Q: How does a small helical binder grip a site where greasy side chains sit on a sheet among polar ones, ringed by charged loops? The target is a carbonic anhydrase from Bacteroidota, and the minibinder has 72 residues.

Target sequence: MGCDNSKSDKKANDEPKKHWNYDGETGPEHWSEIDQNDCGGSAQSPVDIVETEKDETLKPIDFHYSHETKIHDVVNNGHSIQFDFEEGDYIILGGDRYNLVQFHFHEPAEHTIRGVRYPLVIHMVHMNKEGKFAVVAVMAKESKDNNETFDFLDKFLPIKVNETIEVKDVFNLNNVLPENQTYYTYTGSLTTPPCTEGVQWYIFKNSVDVSLKMIEDLRKIMPVNNFRNIQQLNGRIIKESI

Starting binder: SLLAQVRRFIRRSLEEGLNVEQAWERFEPFFKELTGGMLASPAFMRLLRELFEALFGLLETGKDTTPPEEDR

Predicted structure:
Amino acid sequence: MGCDNSKSDKKANDEPKKHWNYDGETGPEHWSEIDQNDCGGSAQSPVDIVETEKDETLKPIDFHYSHETKIHDVVNNGHSIQFDFEEGDYIILGGDRYNLVQFHFHEPAEHTIRGVRYPLVIHMVHMNKEGKFAVVAVMAKESKDNNETFDFLDKFLPIKVNETIEVKDVFNLNNVLPENQTYYTYTGSLTTPPCTEGVQWYIFKNSVDVSLKMIEDLRKIMPVNNFRNIQQLNGRIIKESI
Amino acid sequence: SLLAQVRRFIRRSLEEGLNVEQAWERFEPFFKELTGGMLASPAFMRLLRELFEALFGLLETGKDTTPPEEDR
């Protein structure tokens, strides 16, 4: 009896109907047609960041990332390359602890700033004890110079679809963050099914540099253009820290 | 909606007479398929399991008073 509210969903509520992807009949513009998700909601992500409201009360994000963060594994889940970490890293938002659960990549980036799409984004996914999400987005652009932190991460590539590589290495997770940590923030959603809403987004204004090699290595093993199309703001205000 | 999906799954599992361990063993692969692996990190799955077990206990004893319309 645990069927959802649609006739097609009632027969398969506990089973995914189709594997979603980034192209064709199961691509982003069709995700709301897949059963049991929020992808047709009114507070979705990503968005184009154009008009913002400066808010001097916004505080810097209180990062509690280790200098020796332990990687648990790296996985190609068929949608992105995902780095999973051992527990211990978190951020504090409004006095509440949001534990880092993983980060992953989109090539090119999902959010745009005044219509500009960066060549890469890192989404750092956090969740609090109540199941609420906060995602920190770090935009990245190509650089001729090597970046030791991303060069280190690149060593685990390539990874085949559905392959998981257990890793015992450590690295300083803080080194993936920009030096200037002013940000845009708004409430949106996960950018993949189930597109759960109520996600607090923090998009850093400043990008980081990554090597062309890292971008090319990711591009070779992730779906082509693994980004979701831009969603409507529907009256939401994007705030900007100073 | 995530919580609604979790509650719905648990209610169905209770109708089938499953205990919490049996229900979780069915839920974990279902959820991984639903999310395409994007929400399957070990840290997330541990937190999700804790939530699942707490909700299972509440629903099993009838102490979860969430109205049915919030499960949609």

A: In general, it must cover nonpolar surface without stranding polar groups away from water. All structures and outcomes here are computed, not measured. Each step mutates the reference, the best binder so far, and is judged against it.

Q: What about E to M at position 15, a first-helix residue with no lasting target contact?

A: The mutation is predicted to be harmless. M15 finds no partner either, and the reference stays.

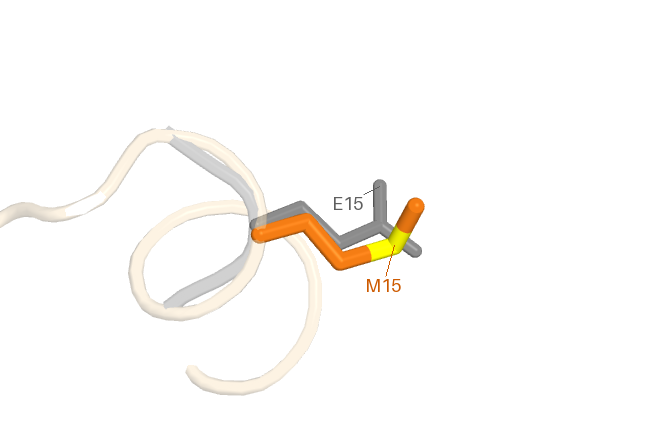
E to M at position 15, with the old side chain gray and the new orange; target residues, blue in close-ups, are too distant to draw. The close-ups each come from a single predicted structure, whose polar contacts are dashed; the text counts only contacts that most of the models share.

Q: And R to H at position 8 with R to S at position 12? R8 grazes target Q36, while R12 has no regular partner.

A: Expected affinity is about the same. Neither replacement holds onto the target, and neither is kept.

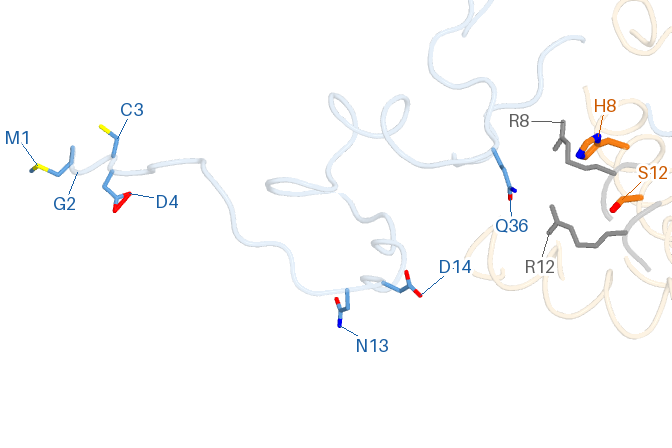
R to H at position 8 and R to S at position 12, with target N13, D14 and Q36.

Q: What if that light touch on target Q36 comes from R to K at position 8?

A: Binding is about as likely, by the model. K8 preserves the charge and the touch, and the reference stands.

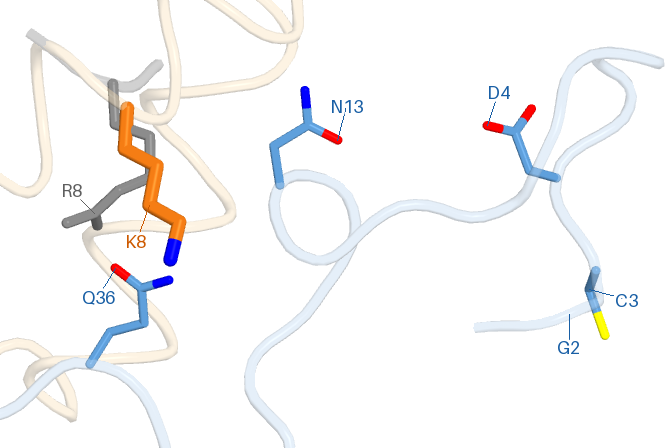
R to K at position 8, with target N13 and Q36.

Q: L3, early in the first helix, has no persistent contact. What does L to P at position 3 do?

A: It is predicted to strengthen binding greatly and becomes the reference. P3 only brushes target E130 and G131, but binder Q5 now meets target P194, and binder F30 meets target Q36. Proline is often tolerated in a helix's first turn, and its rigidity may help seat the binder.

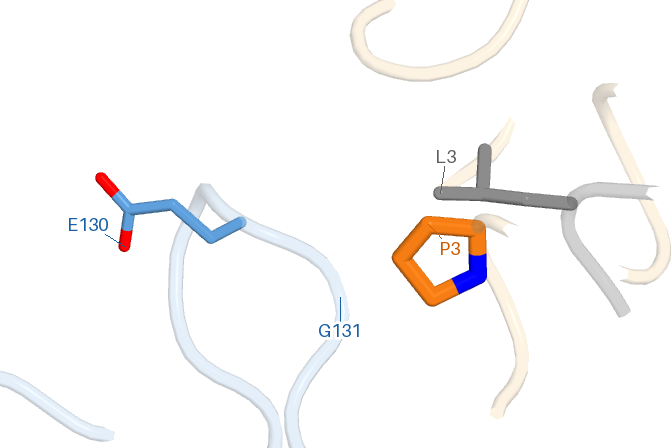
L to P at position 3, with target E130 and G131.

Q: In the binder's loop, L39 rests against target F133. How does L to T at position 39 fare?

A: Predicted binding weakens sharply, so L39 stays. T39 merely skims target Q82 and Q102, while binder Q5, F30 and M38 lose their packing on target P194, Q36 and W20, respectively. Threonine is probably too short and polar to cover the aromatic ring.

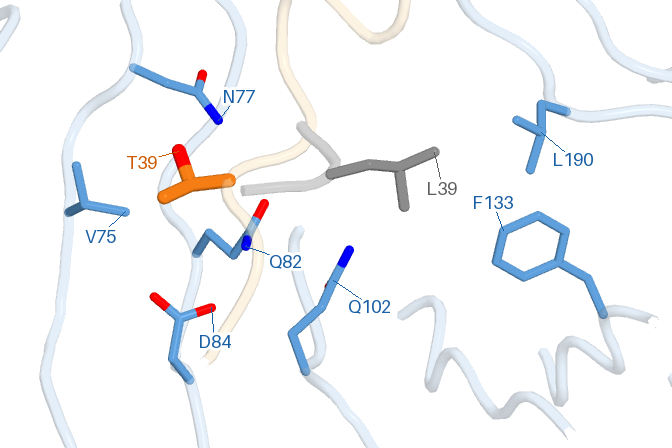
L to T at position 39, with target Q82, Q102 and F133.

Q: And a longer side chain facing target F133, L to K at position 39?

A: That variant is far less likely to bind, by the model, and is dropped. It has no reliable placement, but both substitutions suggest this spot needs nonpolar bulk.

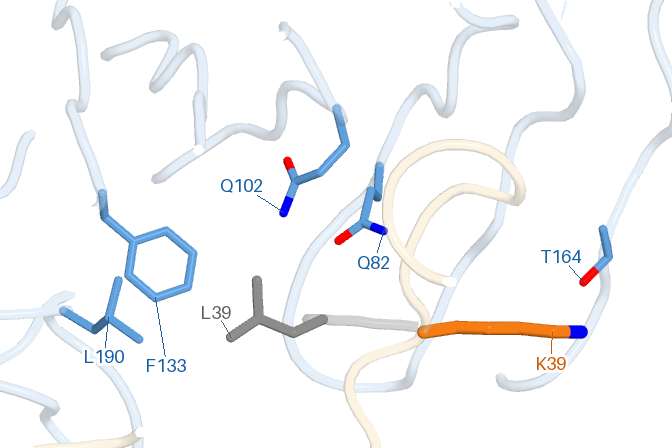
L to K at position 39, overlaid on the earlier pose with target Q102, F133 and L190.

Q: What about R to Q at position 12 with S to R at position 41? R12 now grazes target N13; S41 lies against target D84 and hydrogen-bonds to the target's V101 backbone.

A: The pair is predicted to destabilize the complex severely and is set aside. No trustworthy pose emerges. Arginine may overcrowd serine's snug site, though the mutations are not tested separately.

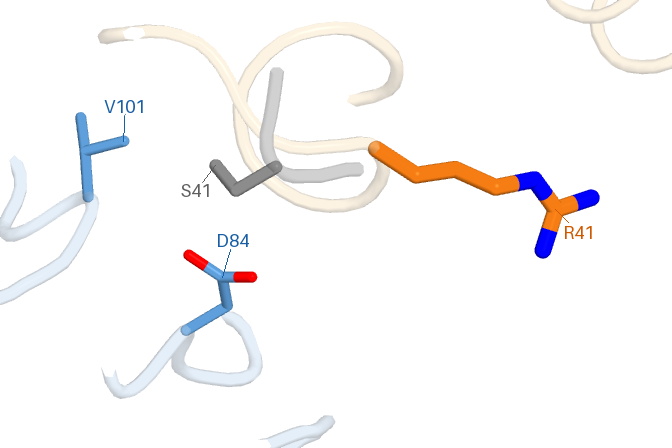
S to R at position 41, with target D84 and V101.

Q: And R to H at position 12 alone, beside target N13?

A: It is predicted to be harmful, so R12 remains. H12 has no stable contact, binder Q5 and F30 lose their packing, and binder R46 trades packing on target E87 for a salt bridge to target E86. Local contacts don't explain this, especially as serine was tolerated in an earlier pair.

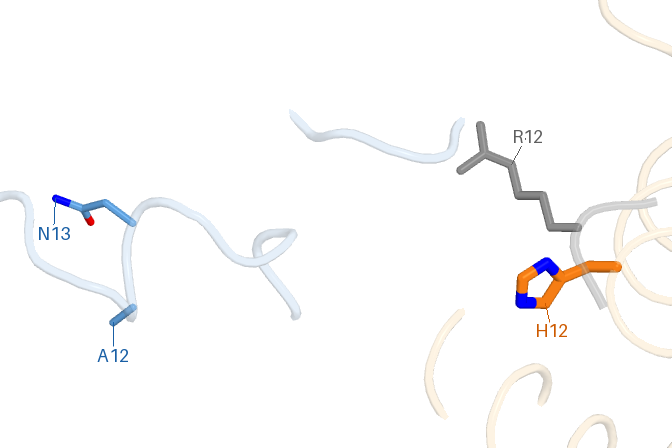
R to H at position 12, with target A12 and N13.

Q: How about Q to A at position 5 with R to K at position 46? Q5 touches target P194 and hydrogen-bonds to target T196; R46 leans on target E87, forming a salt bridge.

A: Together they are expected to reduce affinity, and neither is kept. A5 loses both contacts and K46 retains only the bridge, although binder P3 settles against target G131. Either shortened side chain could be responsible.

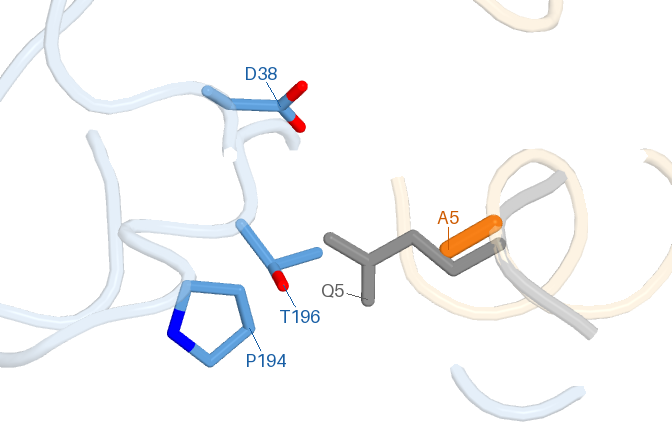
Q to A at position 5, with target D38, P194 and T196.

Q: In the second helix, L34 sits against target P194. What follows from L to W at position 34?

A: Weaker binding is predicted, so leucine stays. W34 still reaches that proline, but binder Q5, F30 and M38 lose packing on target P194, Q36 and W20. The larger ring may nudge its neighbours away.

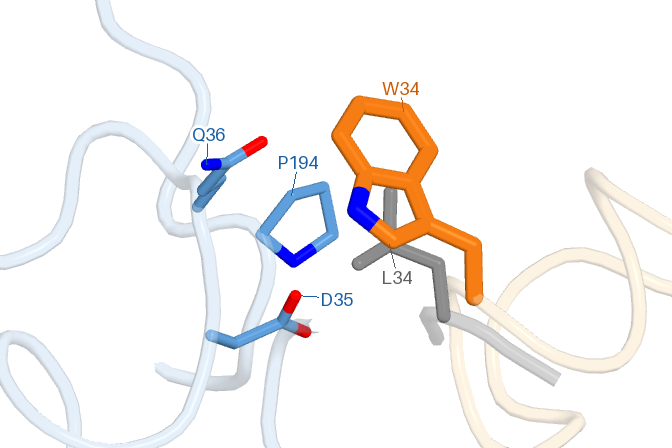
L to W at position 34, with target D35, Q36 and P194.

Q: In the third helix, what of L to M at position 47 with A to R at position 54? L47 contacts target M127, and A54 has no steady partner.

A: This step is predicted to stabilize the complex, and both mutations enter the reference. M47 lies against target N99 and V101, and R54 hydrogen-bonds to the target's K129 backbone. Binder P3 gains packing on target G131, while binder S41 loses its hydrogen bond. Longer reach may help at either position.

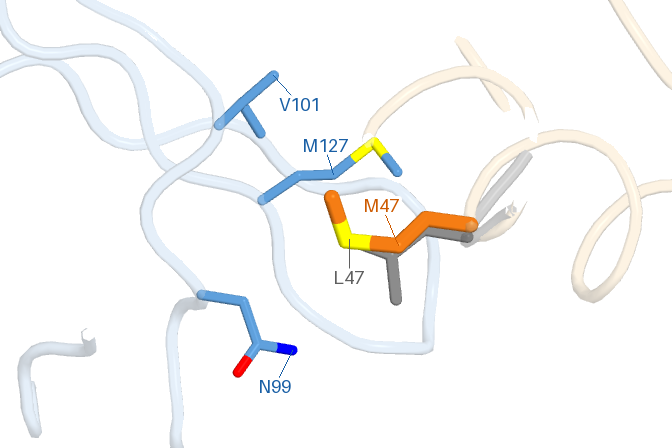
L to M at position 47, with target N99, V101 and M127.

Q: With M47 against target N99 and V101, what does M to T at position 47 do?

A: By the model, binding becomes less likely, and M47 is retained. T47 touches target M127 instead, and binder P3 loses its packing, although binder S41 and A43 regain contact with target V101. A longer nonpolar chain seems to suit this patch better.

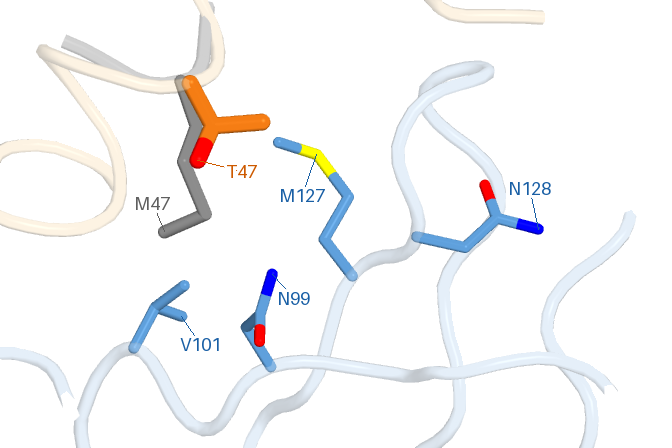
M to T at position 47, with target N99, V101 and M127.

Q: Binder A43 only brushes target F85 and E87. And A to F at position 43?

A: It is expected to enhance affinity and joins the reference. F43 spreads across target E87, N99 and V101. The added coverage apparently outweighs losing binder R46's salt bridge to target E87.

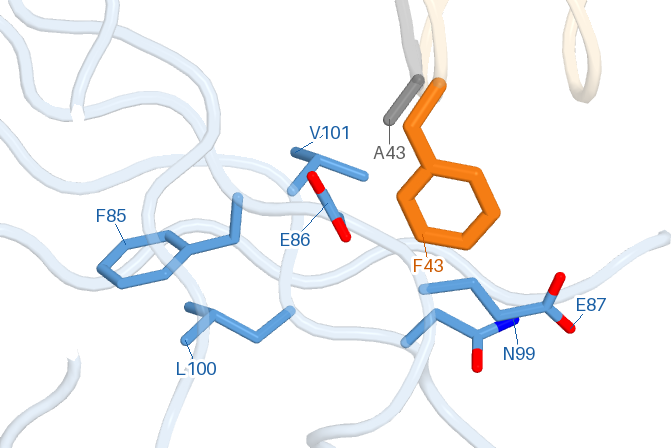
A to F at position 43, with target E87, N99 and V101.

Q: On that same patch, what about F to L at position 43?

A: Predicted binding hardly changes, and F43 stays. L43 covers target E87 and V101, while binder L2 picks up target G131. Nonpolar bulk probably matters more than aromaticity.

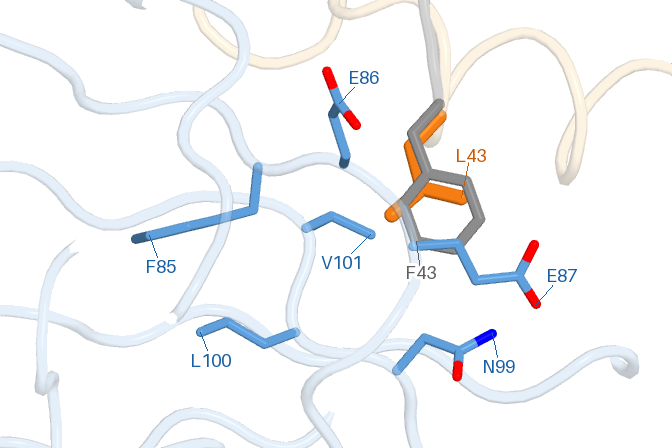
F to L at position 43, with target E87, N99 and V101.

Q: Binder E60 makes no sustained contact. Does E to D at position 60 matter?

A: It is predicted to be neutral, leaving the reference unchanged. D60 keeps the charge and likewise has no partner.

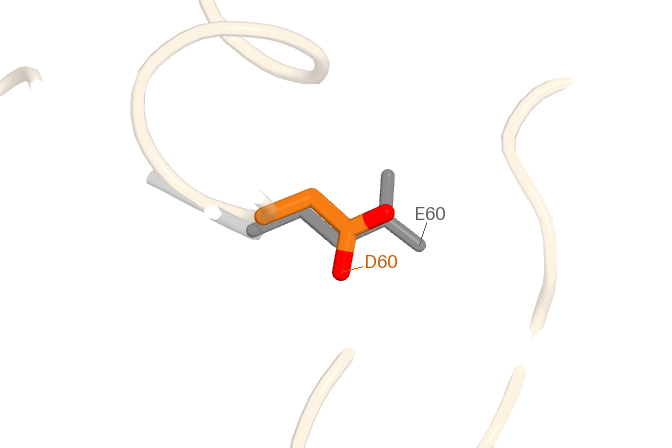
E to D at position 60, with no target residue near enough to draw.

Q: What about S to N at position 1 with T to V at position 35? S1 skims target D38, T196 and E197, and T35 rests on target P194.

A: The pair is predicted to weaken binding and is discarded. Both positions keep their contacts and binder L34 gains target Q36, but binder Q5 loses its hydrogen bond to target T196. That loss may matter, though neither mutation can be singled out.

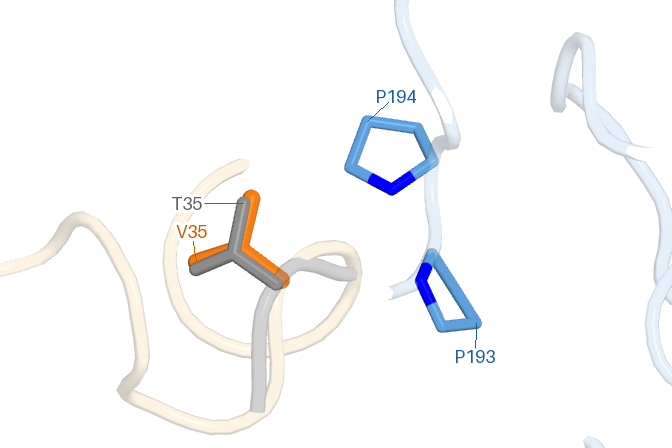
T to V at position 35, with target P193 and P194.

Q: And E to K at position 16 with R to Q at position 49, where neither residue regularly meets the target?

A: Expected affinity holds level, so the reference stands. Neither replacement engages the target, which probably explains why the charge changes are tolerated.

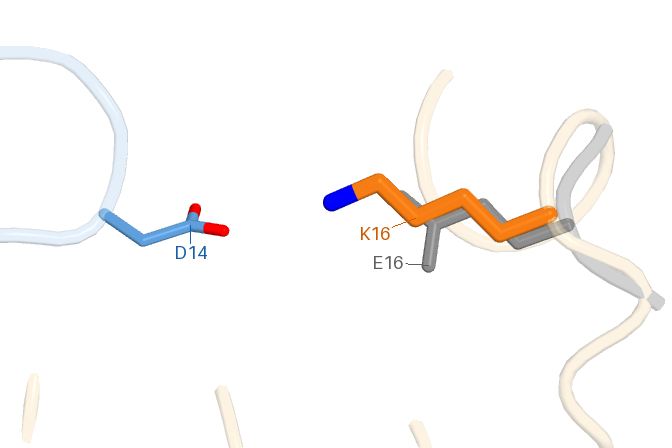
E to K at position 16, with target D14.

Q: Binder R54 now bonds to the target's K129 backbone and forms a salt bridge with target E130. What about R to N at position 54?

A: The change is predicted to be harmless, though R54 is kept. N54 loses both interactions, perhaps cheaply because water competes for them. This hints that M47 drove the earlier paired gain.

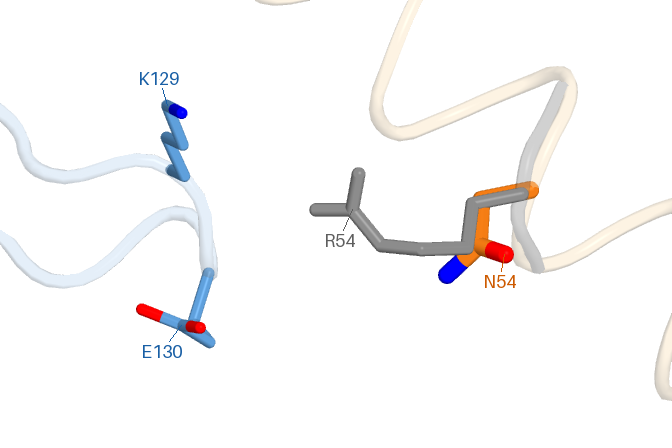
R to N at position 54, with target K129 and E130.

Q: Which design comes out best?

A: The one carrying P3, F43, M47 and R54, which is far more likely to bind than the start, by the model, and has a confidently predicted interface.

Best binder: SLPAQVRRFIRRSLEEGLNVEQAWERFEPFFKELTGGMLASPFFMRMLRELFERLFGLLETGKDTTPPEEDR

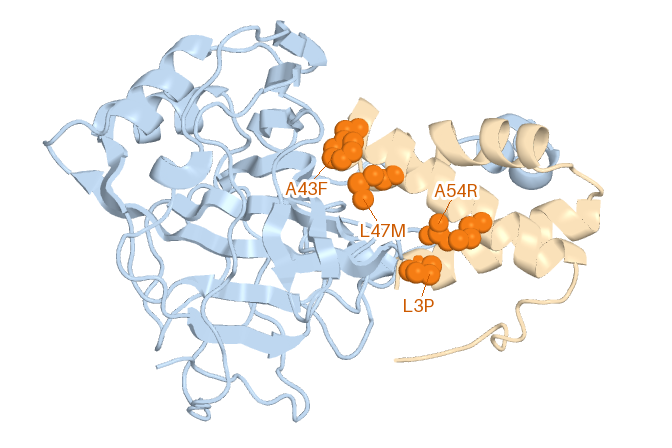
The whole final complex, with the target pale blue, the binder pale orange and side chains differing from the start as orange spheres.

Q: So what does this target want from a binder?

A: The predictions favor nonpolar cover for its sheet: binder L39 on target F133, F44 across target V101, M127 and F133, and M47 plus phenylalanine or leucine at 43 near target N99 and V101. In the binder's loop, M38 nestles against target S80 and H104, and small S41 fits beside target D84.

At the rim, they favor proline at binder position 3, Q5 bonded to target T196, and L34 and T35 against target P194. They disfavor polar or charged residues at 39, threonine at 47, tryptophan at 34, histidine at 12 and possibly a bulky residue at 41. Binder positions 8, 15, 16, 49, 54 and 60 tolerate the changes tried.